# Interface mutations in a nanobody designed against sigma-70 region 4

The target was region 4 of sigma-70 from Gammaproteobacteria.

Target sequence: MPRPPRNHLHDAMASLAKAQEQQQKTIDQHSKILQSQGQDIANLEAQVKDMRNNAIRAEVNSGVPTKVVAERYNVSPSRVSQIAPRRPN

Starting nanobody, numbered sequentially along the chain: QVQLVESGGGLAKPGGSLRLSCVATGTTFRTYFIGWYRQAPGKDRELVAEITSSGRTKYADSVKGRFTISRDDAKNAVYLQMSDLKSEDTAVYYCNIDRVPIVPGGIGSGDYWGQGTRVTVSS

Computed backbone of the complex, before any changes:
């Protein structure tokens, strides 16, 4: 396979370097956007967790059995007891 | 099948340090709230430290400044560095992962507990 002229090889290498630099800039921009979106998602997840836990407390305080609450919210019975401890009779 | 295995518990003197580890199998930590809880005999299980999916931490007031939670998603592990231990820190420590999907009843919601590791602080 013949070796391209020196000017053509230099131009091809420069084009590849430029393309790689552009890809790195795009990766950096996407990383910043993903970090911001990750923070927004985490904030929403925390809000949903608080709402779930409040609903669990309300149901337990209303007398709903721990196992029924656990099934309803798809959590372990241990999690329900941790969120809303029942007092002894 | 999801399993959480805690380790690093034991006996410590007041002022001492312990480092708890929790390794998960059968799932990854990526989208979970991950936390350490403790339960002393006759008491309710209480939050000690929690780390969110974004890496934010939350601590019980009784351990702020003494305990540090961290996560290593590549090793599928979470850690609790316990320093300046006090007798009231004596308890069984449990690792928990909790997935609260934004869509109610969403796929993969649920929580898992480890079997616990005992920490005893006595002079």
């Amino acid at each position: 396979m013949p070796r391209p002229p020196r000017n053509h090889l230099h131009d091809a290498m420069a084009s590849l370097a430029k393309a790689q630099e552009q890809q790195q800039k795009t990766i950096d921009q996407h990383s910043k956007i993903l970090q911001s979106q990750g923070q927004d998602i985490a904030n929403l997840e925390a809000q949903v967790k608080d709402m779930r836990n409040n609903a669990i407390r309300a149901e337990v305080n209303s007398g709903v059995p721990t196992k029924v609450v656990a099934e309803r919210y798809n959590v372990s019975p241990s999690r329900v007891s941790q969120i809303a401890p029942r007092r002894p009779n | 099948q999801v399993q959480l295995v805690e380790s690093g518990g034991g006996l410590a003197k007041p002022g001492g340090s312990l480092r708890l580890s929790c390794v998960a199998t059968g799932t990854t930590f990526r989208t979970y709230f991950i936390g350490w809880y403790r339960q002393a005999p006759g008491k309710d299980r209480e939050l000690v430290a929690e780390i969110t999916s974004s890496g934010r931490t939350k601590y019980a007031d009784s351990v702020k400044g003494r305990f540090t939670i961290s996560r290593d998603d590549a090793k599928n592990a979470v850690y609790l560095q316990m320093s300046d231990l006090k007798s009231e820190d004596t308890a069984v420590y449990y690792c928990n992962i909790d997935r609260v999907p934004i869509v109610p009843g969403g796929i993969g919601s649920g929580d898992y507990w480890g079997q616990g590791t005992r920490v005893t602080v006595s002079s």

All structures and binding outcomes described here were predicted by computation, with no experimental measurements behind them.

## CDR2 and the CDR3 loop

In round 1, the T28I, T52S, I102T and S109P variant outperformed the starting design in predicted binding. Binder Ser109 had hydrogen-bonded to target Asn74, which Pro109 only grazed, and the other mutated positions made little or no contact. Elsewhere, binder Pro101 and Pro104 settled against target Val48 and binder Arg56 against target Ala42, while binder Asn96 lost its hydrogen bond to target Arg79. The new packing may have outweighed the lost bonds. All four mutations entered the running best.

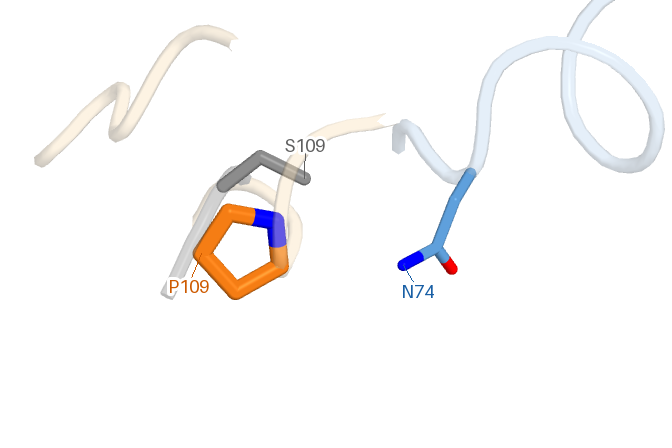
S109P beside target Asn74, with the old side chain in gray, the new one in orange and the target in blue. The close-ups each come from a single predicted structure, whose polar contacts are dashed; the text follows the consensus of the predictions, so the two can differ.

Round 2 introduced D98Y, P101L, G108N and D111Y, which were predicted to make the binder stick far less tightly. Binder Asp98 had formed salt bridges with target Arg52 and Arg79, and binder Asp111 had hydrogen-bonded to target Ser76. The variant could not be placed reliably, but trading small acidic side chains for bulky neutral rings probably suited this basic surface poorly.

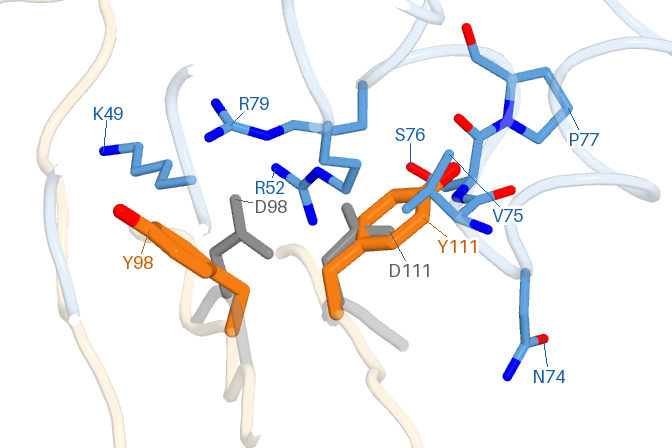
D111Y and D98Y laid onto the earlier pose, near target Lys49, Arg52, Ser76 and Arg79.

Once F29I and S53G were introduced in round 3, the nanobody became a tighter predicted binder. Binder position 29 had no stable contact before or after. Gly53 gave up the serine's hydrogen bond to target Glu45, but the backbone of binder Ser54 gained one, and binder Asn96 regained its bond to target Arg79. Glycine may have let CDR2 turn its backbone toward the glutamate. Both mutations were carried forward.

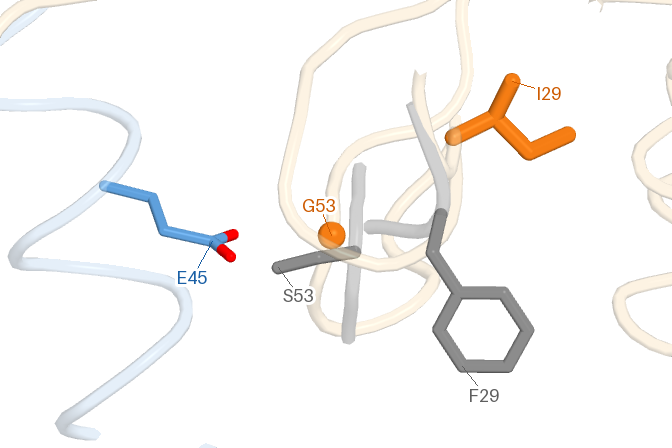
S53G and F29I, shown with target Glu45.

With I107P and G110L in round 4, the binder was expected to bind much less tightly. Binder Leu110 lay against target Asn74 and shared a backbone hydrogen bond with it. However, binder position 107 left target Tyr73, and binder Pro104 came away from target Val48 and Met51. Adding a proline while removing a glycine may have restricted CDR3 to a less suitable shape.

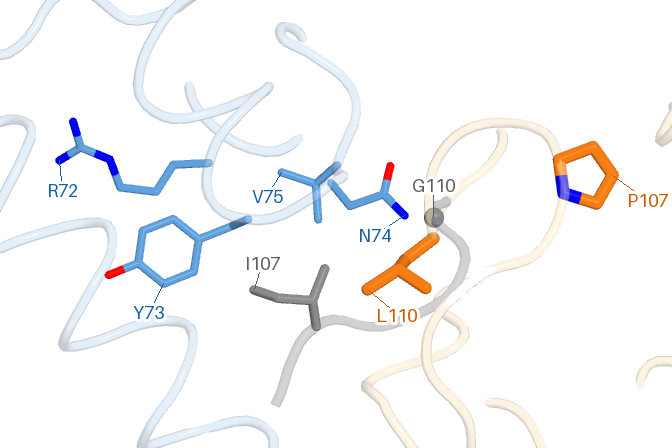
G110L and I107P beside target Arg72, Tyr73, Asn74 and Val75.

In round 5, G53S, S54A, V103I and I107P amounted to a probable impairment of predicted binding. Binder Ser53 recovered its hydrogen bond to target Glu45, but binder positions 52 and 54 lost theirs, leaving Ala54 resting on target Ala42. Binder Pro107 again lacked the contact with target Tyr73, and binder Asn96 released target Arg79. The restored serine apparently did not make up for these losses.

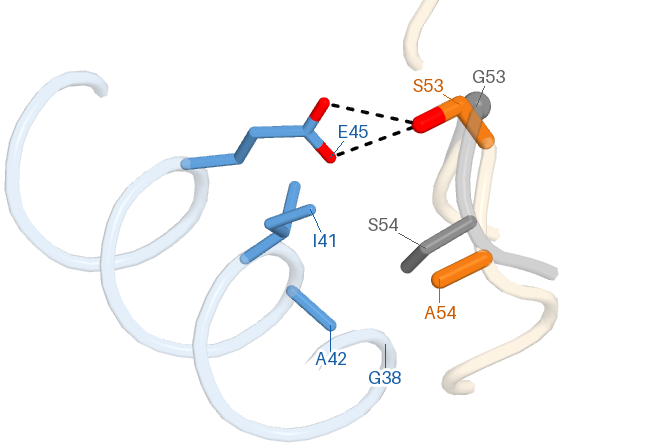
S54A and G53S near target Ile41, Ala42 and Glu45.

## Residues facing the target's charged helices

In round 6, the E50Q, G53L, R56N and D111T variant fell far short of the running best in predicted binding. Binder Glu50 had formed a salt bridge with target Lys49, while binder Arg56 and Asp111 had hydrogen-bonded to target Asn43 and Ser76, respectively. No dependable complex emerged, so the loss of negative charge was only a plausible explanation.

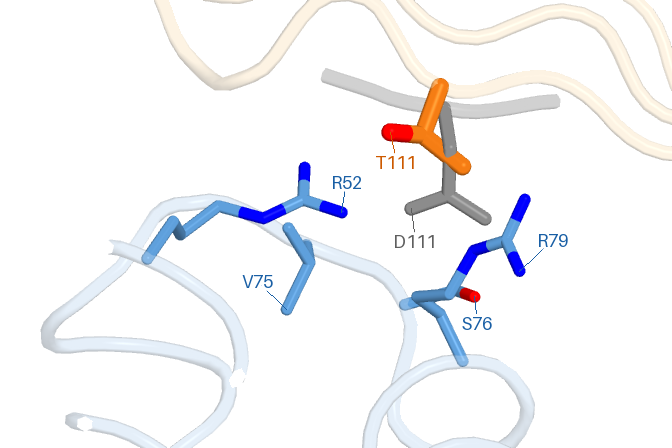
D111T laid onto the earlier pose, with target Arg52, Val75, Ser76 and Arg79.

Put simply, F33I, S52A, I107M and D111S in round 7 made the modelled binder stick far less tightly. Binder Phe33 had lain against target Glu45 and Lys49, binder Ser52 had bonded to that glutamate, and binder Asp111 had nestled among target Val75, Ser76 and Arg79. The new arrangement was uncertain. Serine at 111 could still form hydrogen bonds in principle, but lacked the charge and reach of aspartate.

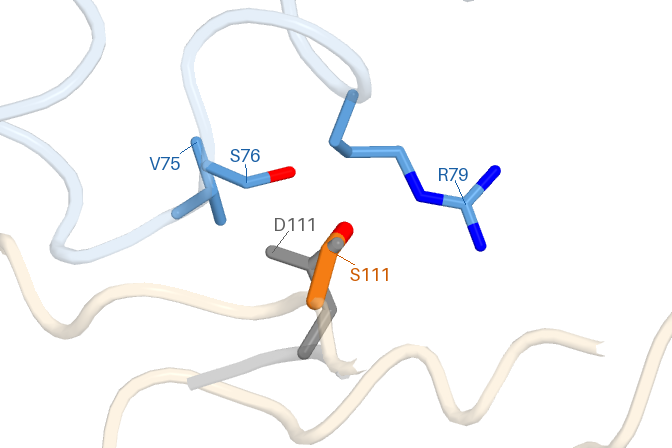
D111S laid onto the earlier pose, with target Val75, Ser76 and Arg79.

Once F33Y, V103I, G110N and D111E were introduced in round 8, the nanobody became a much weaker predicted binder, with no well-defined position on the target. Binder Val103 and Gly110 had only brushed the surface, and the substitutions at the closer contacts, Phe33 and Asp111, were conservative. Glutamate may have been too long for the site beside target Ser76, although the added hydroxyl at 33 or the lost glycine could also have mattered.

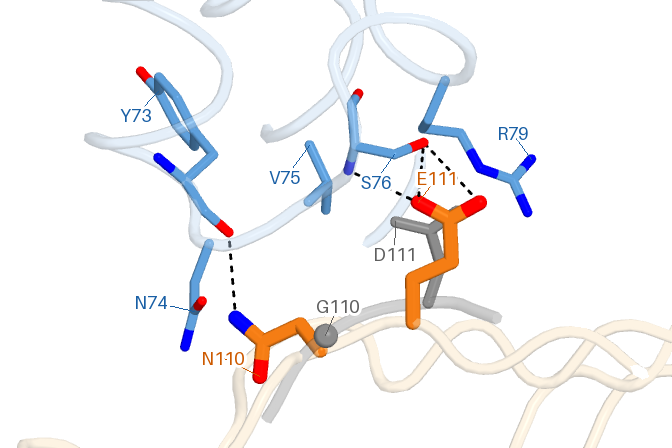
D111E and G110N near target Asn74, Val75, Ser76 and Arg79.

With S52D, S54A, N96G and D98S in round 9, the binder was expected to bind far less tightly. The mutations removed the serine hydroxyls that had bonded to target Glu45, along with side chains that had engaged target Arg79. The new contacts could not be established, but binder Asp52 may have repelled target Glu45, and binder Ser98 had no charge with which to form salt bridges.

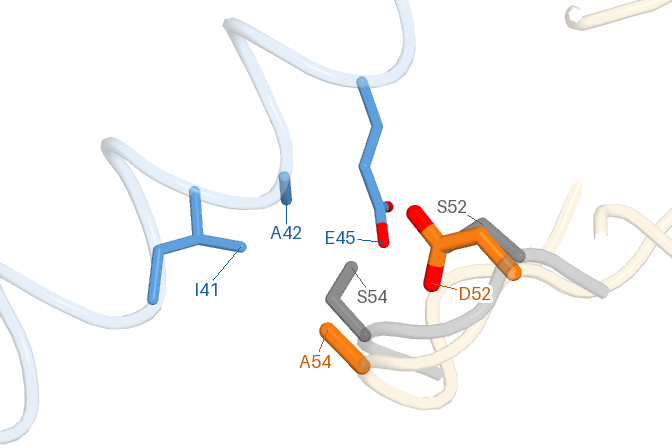
S54A and S52D laid onto the earlier pose, with target Ile41, Ala42 and Glu45.

Round 10 paired D98Y with V103T, and the prediction was a large impairment. The variant's placement was unresolved. Because binder Val103 had merely skimmed target Val48, the likelier cause was the loss of binder Asp98, whose carboxylate had paired with target Arg52 and Arg79.

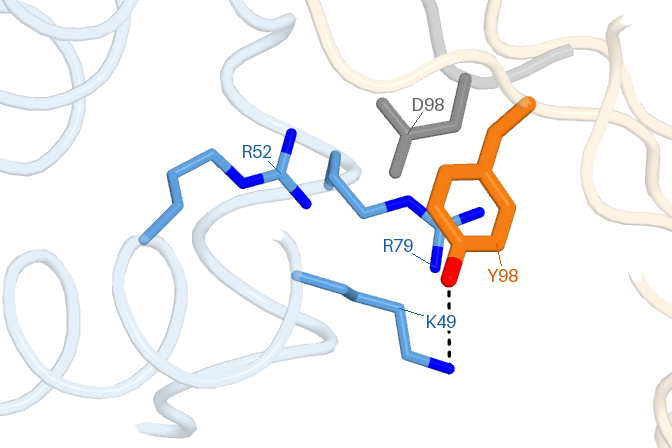
D98Y among target Lys49, Arg52 and Arg79.

In round 11, the S52G, G53S, N96H and D98Y variant greatly underperformed the running best in computed binding. It lacked the hydroxyl that binder Ser52 had offered target Glu45, and it placed rings where binder Asn96 and Asp98 had held target Arg79. No trustworthy structure resulted, but the outcome was again consistent with a need for compact polar groups beside that arginine.

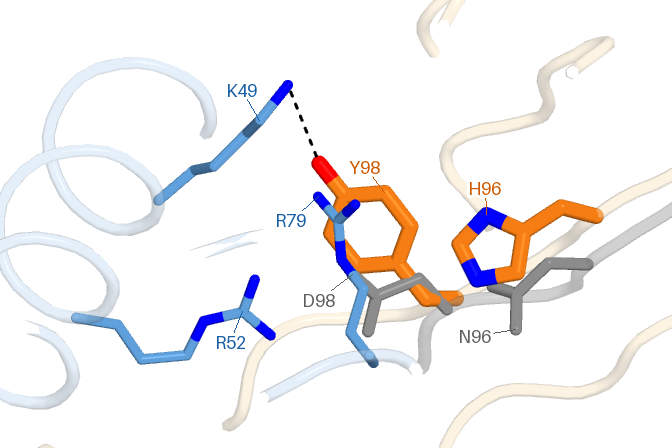
D98Y and N96H with target Lys49, Arg52 and Arg79.

## The middle of CDR3 and the CDR2 edge

Round 12 brought G53R, V103I, I107P and P109S, which were predicted to make the binder stick less tightly. Binder Arg53 formed a salt bridge with target Glu45, but binder Ser52 and the Ser54 backbone lost their hydrogen bonds to it. In CDR3, Ser109 leaned on target Asn74, while Pro107 lost the isoleucine's contact with target Tyr73. The new charge pair may have displaced a better arrangement of small residues.

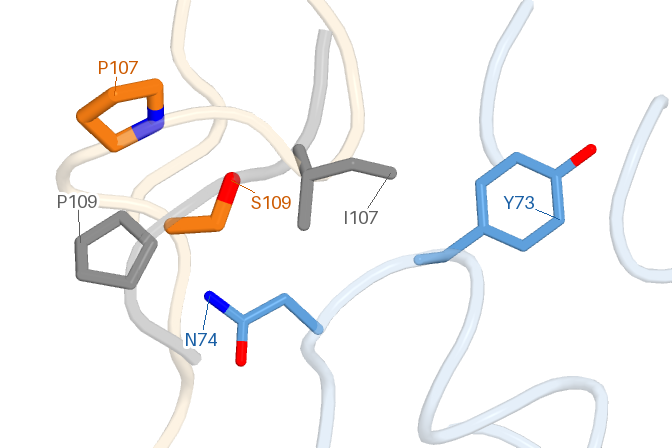
I107P and P109S near target Tyr73 and Asn74, with the old binder laid onto the new pose.

Once I34T, T57I, P101G and G105V were introduced in round 13, the nanobody became a tighter binder by prediction. Of these positions only 101 reached the target, and only lightly. Elsewhere, binder Val100 gained packing against target Arg52, and binder Gly110 formed a backbone hydrogen bond with target Asn74. Binder Pro104 left target Val48 and Met51, and binder Ile107 left target Tyr73, suggesting that those contacts were dispensable. CDR3 may have settled differently, but the contacts did not identify the mutation responsible. All four were carried forward.

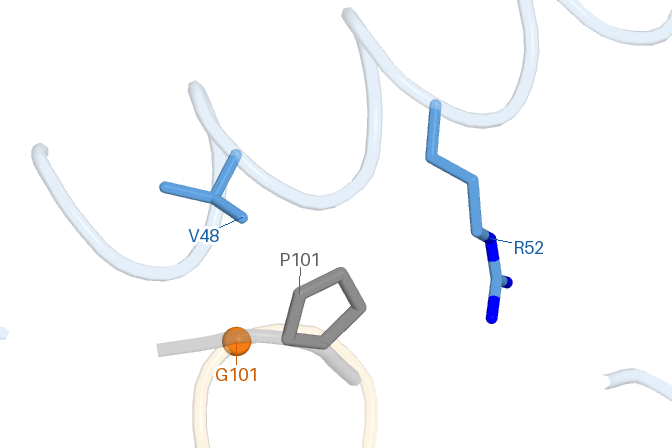
P101G beside target Val48 and Arg52.

With S54R and R56T in round 14, the binder was expected to bind less tightly. Binder Arg54 stretched across target Ile41, Ala42 and Glu45, but neither kept the serine's hydrogen bonds nor formed a salt bridge. The shorter binder Thr56 lost the bond to target Asn43 and scarcely reached target Ala42. Broader packing seemed a poor substitute for these polar contacts.

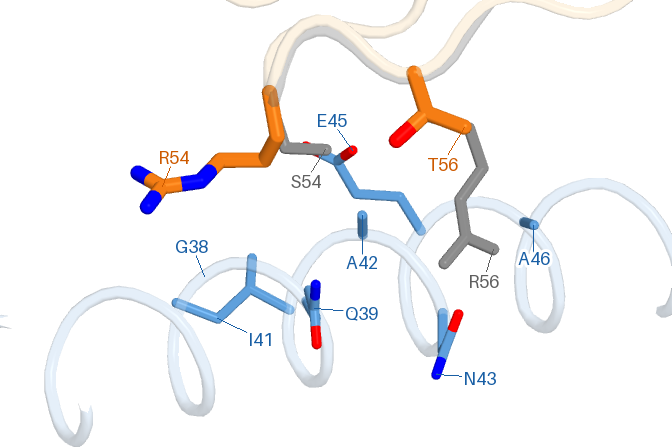
S54R and R56T along target Ile41, Ala42, Asn43 and Glu45.

## CDR1 and the neighbouring loops

In round 15, predicted binding of the F33N, S52Y, R56W and G106S variant lagged far behind the running best. Binder Asn33 hardly reached target Lys49, against which the phenylalanine had rested. Binder Tyr52 and Trp56 lay on the target helix without the former hydrogen bonds to its Glu45 and Asn43, and position 106 stayed out of contact. Binder Asp98 also lost a salt bridge to target Lys49 that was present in the running best. The new rings in CDR2 apparently could not compensate.

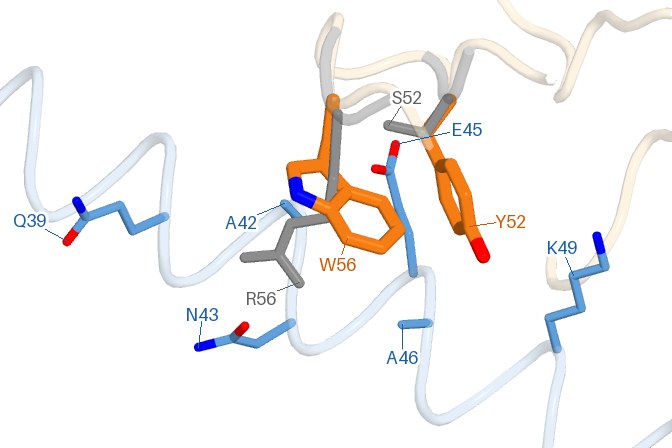
R56W and S52Y near target Ala42, Asn43, Glu45 and Ala46.

Put simply, F33G, N96D, D98E and D111L in round 16 made the modelled binder stick far less tightly, and its orientation was left in doubt. Binder Asp98 had bridged target Lys49, Arg52 and Arg79, with binder Asn96 also bonding to the last of these. Acidic residues at both positions were not enough when the Phe33 ring was removed and a nonpolar leucine replaced the aspartate facing target Ser76.

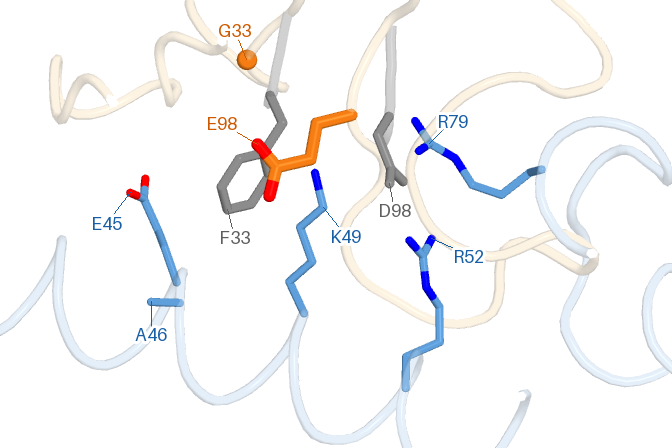
D98E and F33G laid onto the earlier pose, with target Glu45, Lys49, Arg52 and Arg79.

Once F33L and P109T were introduced in round 17, the nanobody became a much weaker predicted binder. Binder Thr109, like the proline, only grazed target Asn74. Binder Leu33 kept contact with target Lys49 but not Glu45. In CDR2, Ser54 lost its packing against target Ala42 and its backbone bond to target Glu45, and Arg56 of the binder released target Asn43. The Phe33 ring may therefore have helped seat CDR2, although an effect of P109T was not excluded.

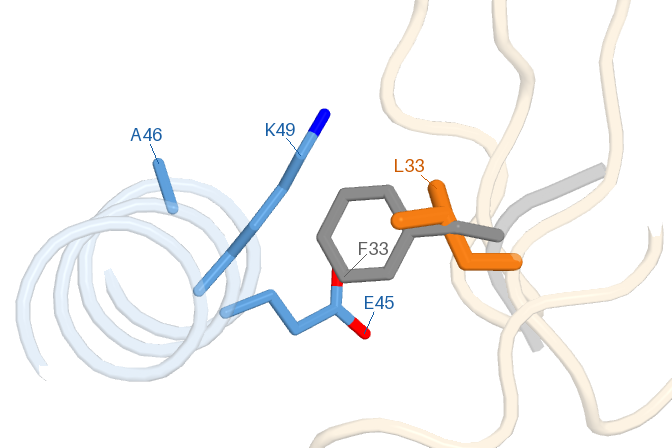
F33L beside target Glu45, Ala46 and Lys49.

## The whole interface

The best design overall came from round 13 and carried T28I, F29I, I34T, T52S, S53G, T57I, P101G, I102T, G105V and S109P. Its predicted binding was far better than that of the starting nanobody, and its interface was modelled with moderate confidence.

Final sequence: QVQLVESGGGLAKPGGSLRLSCVATGTIIRTYFTGWYRQAPGKDRELVAEISGSGRIKYADSVKGRFTISRDDAKNAVYLQMSDLKSEDTAVYYCNIDRVGTVPVGIGPGDYWGQGTRVTVSS

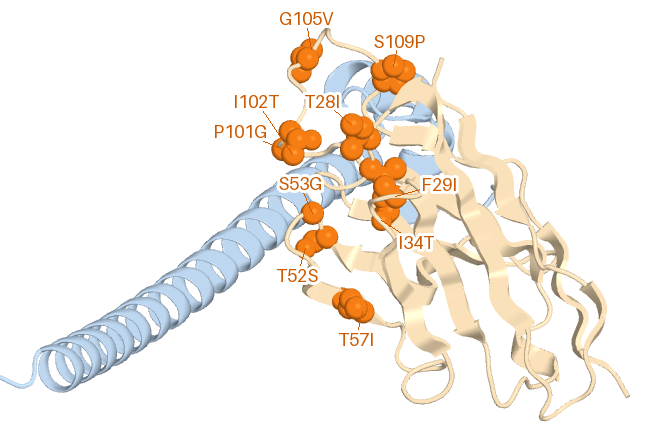
The final complex, with the target in pale blue, the binder in pale orange and side chains that differ from the start as orange spheres.

The predictions favored acidic side chains facing the target's basic residues. Binder Asp98 paired with target Lys49, Arg52 and Arg79, binder Glu50 with target Lys49, and binder Asp111 sat against target Ser76 and Arg79. Every variant that replaced either aspartate fared far worse, even with glutamate, though each carried other mutations too. Binder Asn96 added a hydrogen bond to target Arg79. Binder Tyr37, Asp44, Val100 and Trp113 also contributed contacts but were never varied.

Around target Glu45, the predictions favored a binder with phenylalanine at 33, small hydrogen-bonding serines at 52 and 54, and glycine between them, with Arg56 reaching target Asn43. Binder Gly108 and Gly110 met target Asn74 through their backbones. The changes to avoid were replacing the aspartates or Phe33, crowding CDR2 with large side chains, and placing proline at 107 or a larger residue at 110. Predicted gains came from combined changes at the margins of the interface that left its charged and aromatic core in place.